Mutating a minibinder against a Pedobacter transcriptional regulator

The target, a Pedobacter transcriptional regulator with an XRE-family helix-turn-helix domain: MKTNVEIGLKPKSPFSTNLKWFRENERISQAALAEKIGSNQKNIAAYESGRAYAPYDILIKMADTFGIKVDELIRDFNSKKSIRDFNPMN

The starting minibinder: SYEVNIVVFIDPKYIKDYKPGDPELMRKFRESAREIARQVDQLMEDHVRQGEKLPRSELLRLIQRIIENVLRPLMKDPDDPKLDIRIGIRKLN

This is the structural model for those sequences.
């Protein structure tokens, strides 16, 4: 069994929150994600901290990398009344 | 076996006595993360031992309860902690 738990303060934006979640759920580093999408680690850190917004083409590449729609990166999923399962297994 | 990935986001306005950069809060987060991981590992081991009979929705509910119980002492409102809980469960091999 392997349970990985991260507890942190909520980022300012839904995009920052969702990006961090999807990346951590894939267990890849900011640098590794950056390499996959043609960016750099400093940009990923800025996106996850809310200091910058990703350009449109980067959003699409992130969504493709995670196998999700861009909508899942940008919507606020904090529906405080229910738990979220963002990675239903096969 | 299973891999479980949990990220909990907490808005500072719901944390008891929050002070920006408080190293004690970060220590409590790390301790809570370790305890949550221990209890979820035990839950998943029991689930396997018992023949994997629980549906995914029940596993998620039980994991949510563990997280809420461990973190409740840090929160302003123990009856509604206002946690943003993200859980991914992946069966290995």
């Amino acid at each position: 069994m392997k349970t990985n738990v991260e507890i942190g303060l909520k980022p300012k934006s839904p995009f920052s929150t969702n990006l961090k979640w999807f990346r951590e759920n894939e267990r890849i580093s900011q640098a590794a994600l950056a390499e996959k999408i043609g960016s750099n680690q400093k940009n990923i850190a800025a996106y996850e901290s809310g200091r910058a917004y990703a350009p449109y083409d980067i959003l699409i590449k992130m969504a493709d990398t995670f196998g999700i729609k861009v909508d899942e990166l940008i919507r606020d999923f904090n529906s405080k009344k229910s738990i979220r399962d963002f990675n239903p297994m096969n | 076996s299973y891999e479980v990935n949990i990220v909990v986001f907490i808005d500072p306005k719901y944390i008891k006595d929050y002070k920006p950069g408080d190293p004690e809060l970060m220590r409590k987060f790390r301790e809570s993360a370790r305890e949550i991981a221990r209890q979820v590992d035990q839950l998943m081991e029991d689930h396997v031992r018992q023949g994997e009979k629980l549906p995914r929705s029940e596993l998620l509910r039980l994991i949510q309860r563990i997280i809420e119980n461990v973190l409740r002492p840090l929160m302003k409102d123990p009856d509604d902690p206002k946690l943003d809980i993200r859980i991914g469960i992946r069966k290995l091999n």

The site includes the target's strand from Lys2 to Leu9, a helical face from Thr17 to Asn25, and a short strand from Ile83 to Asp85. The binder's two strands pair with the target's, and its two helices lie alongside. All structures and binding effects here are model predictions, so experiments could show something different. Each trial mutates the working design, the best binder so far, and is compared with it.

1. What does p.Gly88Asn do in the binder's second strand? It is predicted to stabilize the complex and joins the working design. Glycine, lacking a side chain, only grazes the target. Asparagine rests against the target's Trp21 and Asn25 and hydrogen-bonds to Asn25, so its small amide seems suited to this partly aromatic, partly polar spot. Binder Ile85 also gains a backbone hydrogen bond to target Ser82.

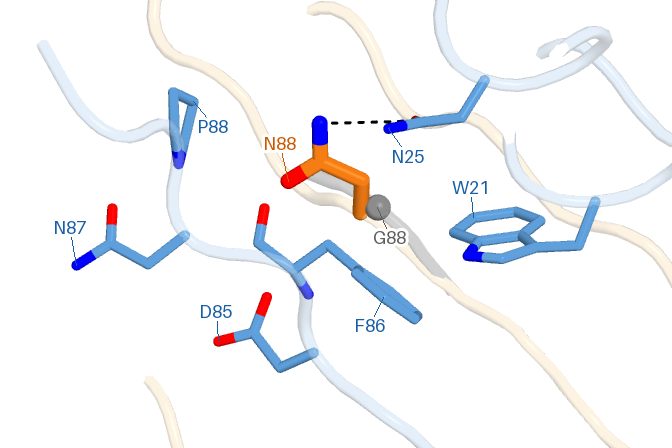
The p.Gly88Asn site near target Trp21 and Asn25, with the old residue gray, the new one orange and target residues blue. These views use one predicted model apiece and draw its polar contacts as dashes; the text goes by what most predictions agree on, which may be fewer bonds.

2. How do p.Pro12Ala, in a loop, and p.Leu60Pro, in the second helix, fare together? The pair is predicted to destabilize the complex. Position 12 only brushes target Leu9 either way. Pro60 gives up leucine's contact with target Asp85, and binder Asn5 loses its hydrogen bonds to target Asn25. Proline tends to disrupt helices, making it the likelier cause, though neither mutation is tested alone.

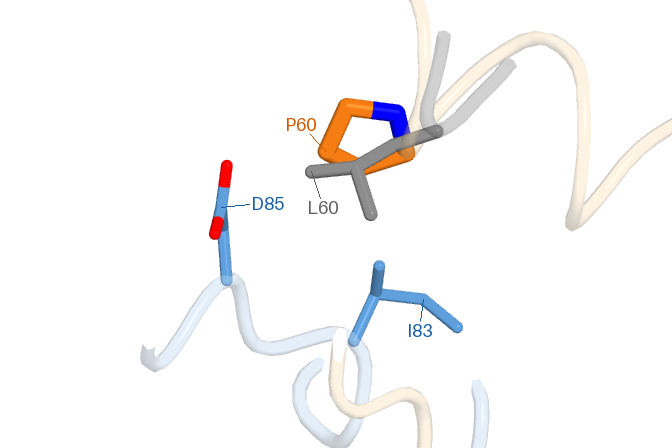
A view of p.Leu60Pro with target Ile83 and Asp85.

3. What follows from p.Val8Ala in the first strand with p.Ile36Val in the first helix? The predicted result is a less stable complex. Ala8 keeps the backbone hydrogen bonds to target Glu6 and Gly8 but loses valine's contact with target Ile7, while Val36 still meets target Val5. Both side chains shrink, which probably loosens the hydrophobic packing over the target's strand.

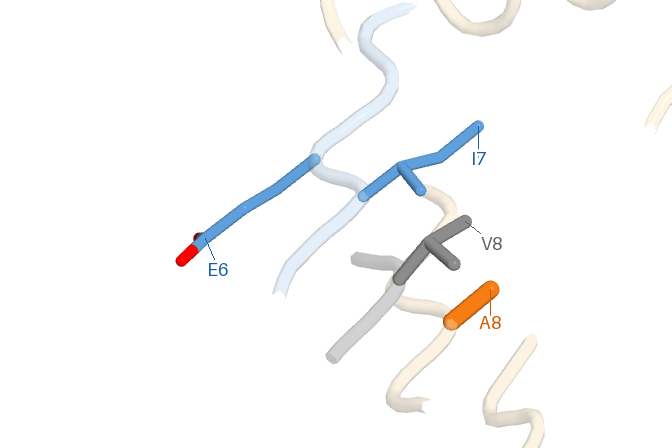
Target Glu6 and Ile7 beside p.Val8Ala.

4. What about p.Val40Met in the first helix and p.Arg86Val in the second strand? Together they are predicted to destabilize the complex. Met40 retains the contact with target Thr3. Arg86 hydrogen-bonds to target Asn18 and lies against Trp21, whereas valine touches target Arg84 and Phe86 instead. Losing arginine's reach and polar tip may outweigh relieving its repulsion with target Lys10.

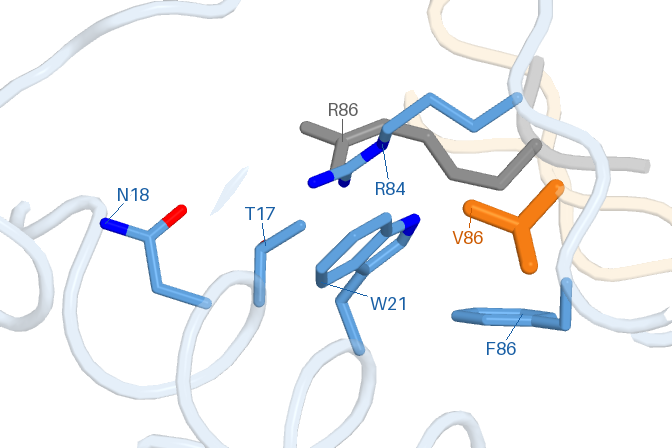
The p.Arg86Val site with target Asn18, Trp21, Arg84 and Phe86.

5. How does the complex respond to p.Tyr18Phe, in a loop, plus p.Asn88Gln? Its predicted stability falls. Phe18 meets target Leu9 just as tyrosine does. Gln88 still hydrogen-bonds to target Asn25 but no longer nestles against it or Trp21. The longer amide may fit less well, although the missing tyrosine hydroxyl could also matter.

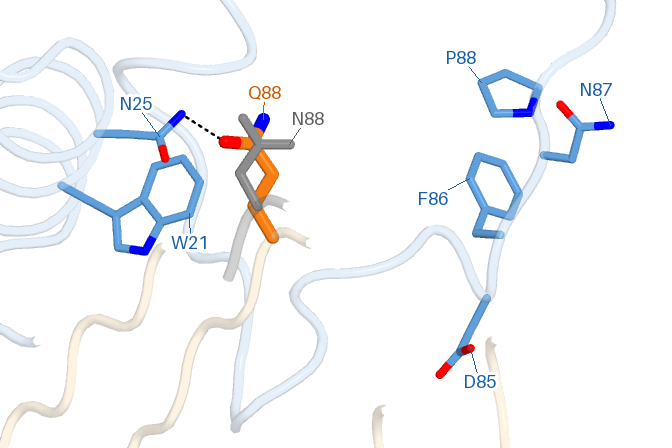
A close-up of p.Asn88Gln with target Trp21 and Asn25.

6. What happens with p.Ile6Phe in the first strand and p.Ala33Val in the first helix? They are predicted to destabilize the complex severely, and the variant cannot be placed reliably on the target. In the working design, Ile6 pairs with the backbone of target Asn4 and Glu6, and both Ile6 and Ala33 touch target Val5. Enlarging two side chains around the same valine plausibly overcrowds it.

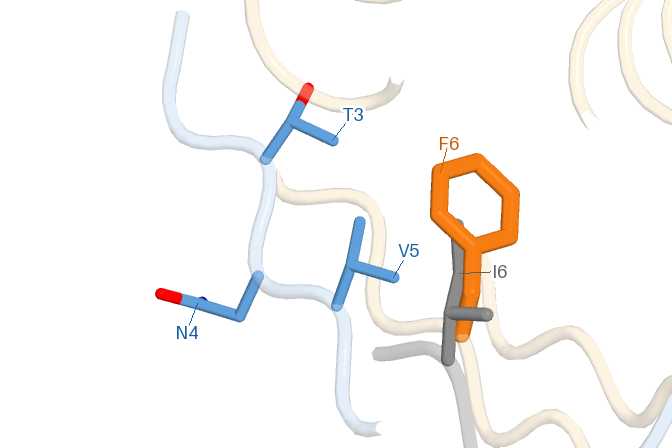
Target Thr3, Asn4 and Val5 around p.Ile6Phe.

7. Where does combining p.Leu60Tyr with the loop mutation p.Leu83Gln lead? The combination is predicted to destabilize the complex. Tyr60 keeps the contact with target Asp85 and adds a hydrogen bond, while Gln83 loses leucine's faint touch on target residues 80 to 82. Binder Asn5 also loses its hydrogen bonds to target Asn25, so the local gain may come at the expense of the wider fit.

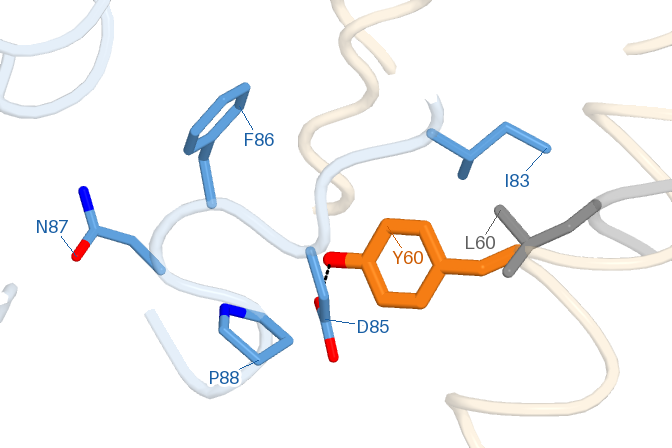
The p.Leu60Tyr site with target Ile83, Asp85 and Phe86.

8. What is the effect of p.Asp41Thr in the first helix with p.Asp84Glu in the second strand? This pair is predicted to stabilize the complex, and both enter the working design. Thr41 keeps a hydrogen bond to target Thr3, while giving up aspartate's bond to that residue's backbone and its contact with target Met1. Glu84 preserves the salt bridge to target Lys10, and binder Glu3 gains contact with target Lys2. The longer acid may reach Lys10 more comfortably, but the credit cannot be divided.

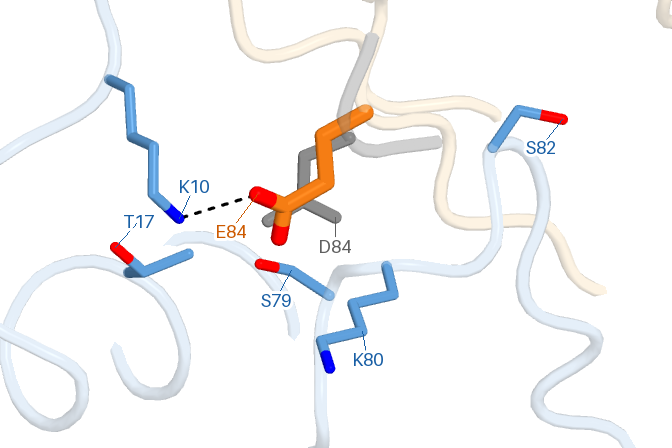
A view of p.Asp84Glu with target Lys10, Thr17 and Ser82.

9. What comes of p.Leu60Lys together with p.Ile87Arg in the second strand? A large destabilization is predicted. Ile87 lies against target Ile83 and Asp85 and makes backbone hydrogen bonds to target Arg84 and Phe86, while Leu60 also meets Asp85. Both replacements merely skim target Phe86, and neither forms a salt bridge with Asp85. Long, charged side chains appear to upset the packing that supports this strand pairing.

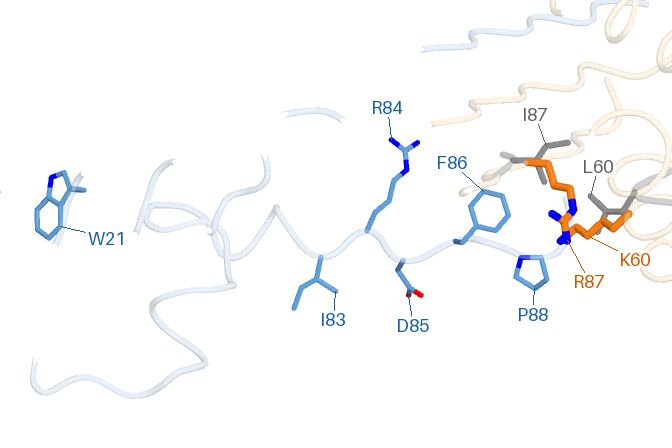
Target Ile83, Arg84, Asp85 and Phe86 near p.Ile87Arg and p.Leu60Lys.

10. How do p.Ile36Leu and p.Arg86Phe play out? They are predicted to destabilize the complex strongly. Leu36 touches target Ile7 as well as Val5, but binder Ile10 loses its own contact with Ile7. Phe86 in the binder lies against target Thr17, Trp21 and Arg84, yet, like valine earlier, cannot hydrogen-bond to target Asn18. That shared loss suggests the polar tip matters, though both trials include a second mutation.

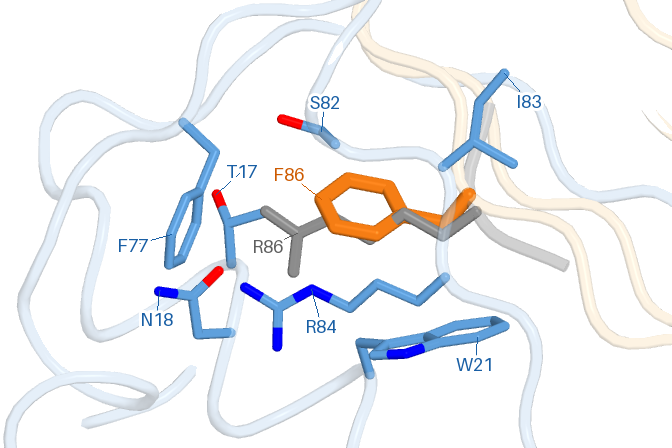
The p.Arg86Phe site with target Thr17, Asn18, Trp21 and Arg84.

11. What do p.Ser57Glu and p.Ile63His, both in the second helix, do? They are predicted to stabilize the complex and are carried into the working design. Neither position holds a lasting contact with the target before or after. Elsewhere, binder Val4 and Glu45 lose touch with target Thr3 and Met1, respectively. The contacts do not explain the gain.

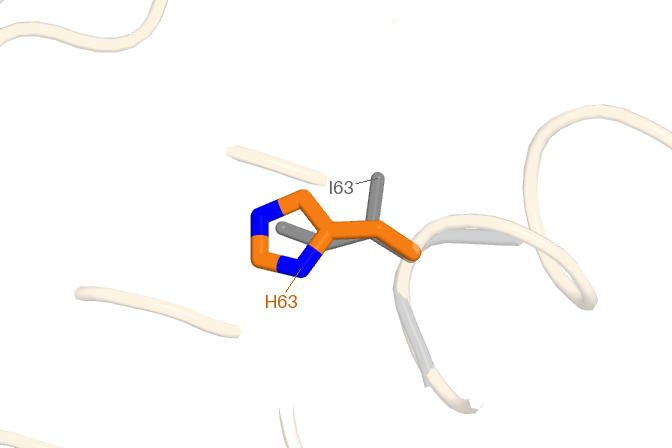
A close-up of p.Ile63His, with no target residue near enough to draw.

12. What results from p.Ile10Trp in the first strand and p.Ile85Asp in the second? The complex is predicted to be far less stable, with no dependable binding arrangement. The original isoleucines both make backbone hydrogen bonds to the target, with Ile10 covering target Ile7 and Ile85 covering target Ile83. Tryptophan may be too bulky for the first spot, and aspartate would put a charge against a hydrophobic partner in the second.

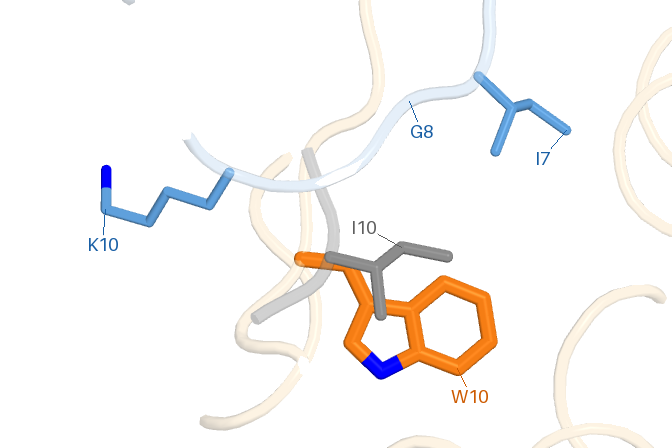
The p.Ile10Trp variant laid onto the earlier design's pose, with target Ile7, Gly8 and Lys10.

13. And p.Glu3Lys in the first strand, paired with p.Leu60Met? The prediction is a sharp destabilization. Glu3 rests against target Lys2 and hydrogen-bonds to target Asn4, whereas lysine loses that bond and scarcely meets Lys2. Met60 keeps the contact with target Asp85 and adds Ile83. Placing a positive charge beside the target's lysine is the more apparent problem, though methionine's share is unknown.

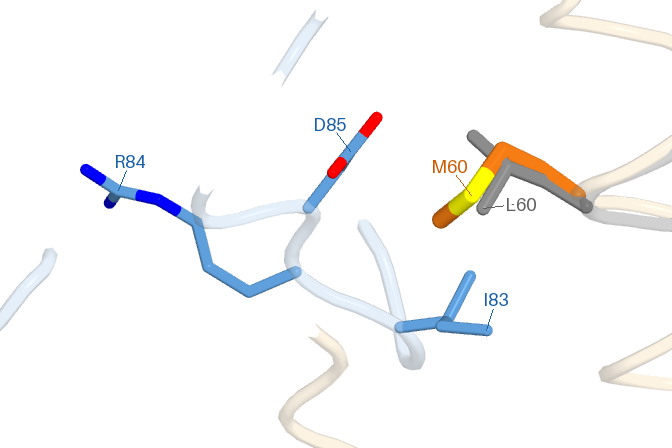
Target Ile83, Arg84 and Asp85 beside p.Leu60Met.

14. What does p.Glu31Asp do on its own in the first helix? Predicted stability is essentially unchanged, and the working design keeps glutamate. Neither acid makes a persistent target contact, so shortening the side chain while keeping its charge presumably matters little.

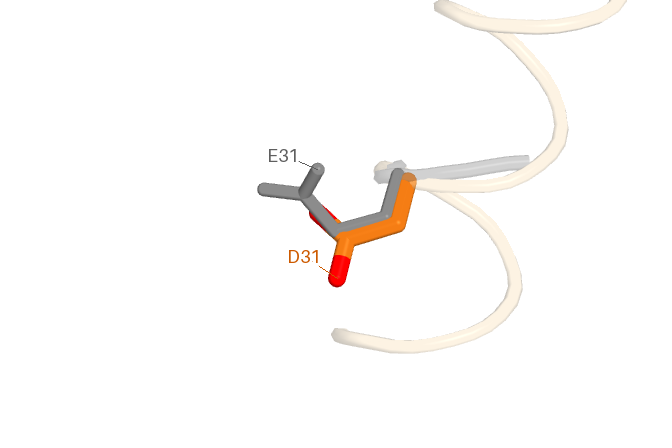
The p.Glu31Asp site, with no target residue close enough to show.

15. How do p.Val40Gln and p.Glu45Ala, both in the first helix, compare? They leave predicted stability about level and are not retained. Gln40 trades valine's packing against target Thr3 for glancing contacts with Thr3 and Val5, and position 45 hardly reaches target Met1 either way. Binder Ala37 gains contact with target Val5, perhaps compensating.

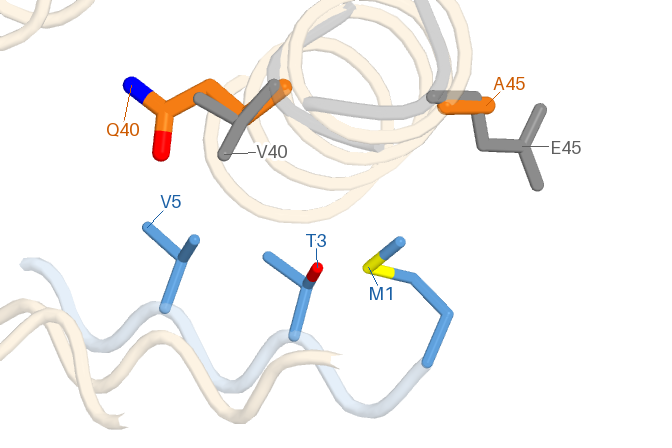
A view of p.Val40Gln and p.Glu45Ala with target Met1, Thr3 and Val5.

16. What does p.Phe9Ile do in the first strand? Alone, it is predicted to destabilize the complex greatly. Phenylalanine spans the target's Lys10, Pro11, Thr17 and Lys20, while isoleucine reaches only Lys10 and Thr17. Binder Asn5 also loses its hold on target Asn25. The broad ring seems to seat the binder's strand against the target's helix in a way the smaller, branched side chain cannot.

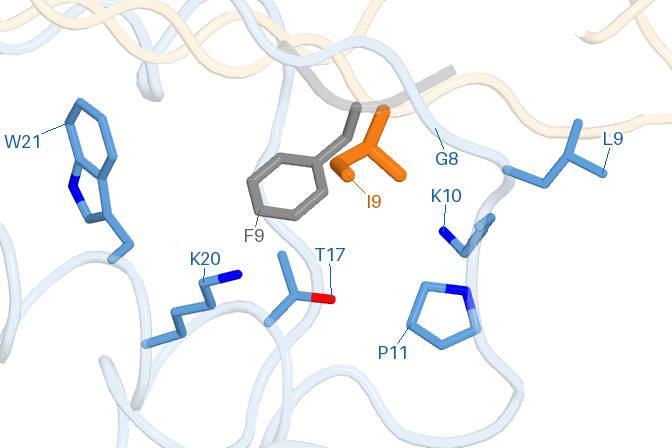
The p.Phe9Ile site with target Lys10, Pro11, Thr17 and Lys20.

The best design overall comes from trial 11 and carries p.Asp41Thr, p.Ser57Glu, p.Ile63His, p.Asp84Glu and p.Gly88Asn. Its complex is predicted to be far more stable than the starting one, with a confidently modelled interface.

Its sequence: SYEVNIVVFIDPKYIKDYKPGDPELMRKFRESAREIARQVTQLMEDHVRQGEKLPREELLRLHQRIIENVLRPLMKDPDDPKLEIRINIRKLN

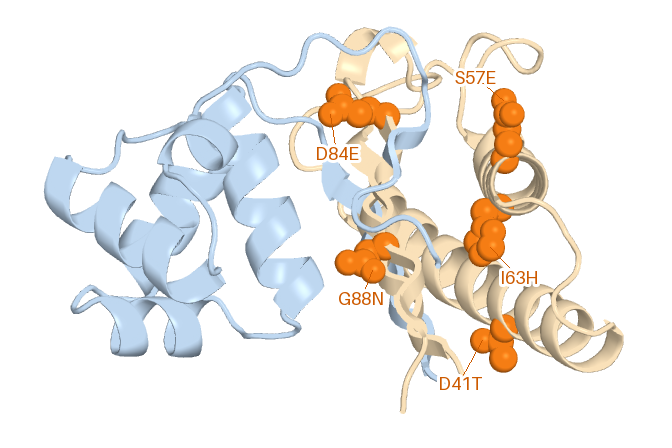
The whole final complex, with the target pale blue, the binder pale orange and the side chains that differ from the start as orange spheres.

What does this target want from a binder? The predictions favor two paired strands backed by closely fitted hydrophobic side chains: binder Ile6, Val8, Ile10, Ala33 and Ile36 over target Val5 and Ile7, and binder Ile85 and Ile87 over target Ile83. Against the target's helix, the clearest evidence supports an aromatic ring at binder position 9 and asparagine at 88, since each is tested alone.

Paired trials more tentatively favor arginine at binder position 86 for target Asn18, glutamate at 3 near target Lys2, and leucine at 60. The best design also keeps an acid at 84 for target Lys10, a hydrogen-bonding threonine at 41 for target Thr3, and Asn5 bonded to target Asn25, a link weakened in many less stable variants. The predictions argue against crowding or hollowing out the hydrophobic layer, putting charges into it, placing proline in the second helix, or setting lysine beside target Lys2.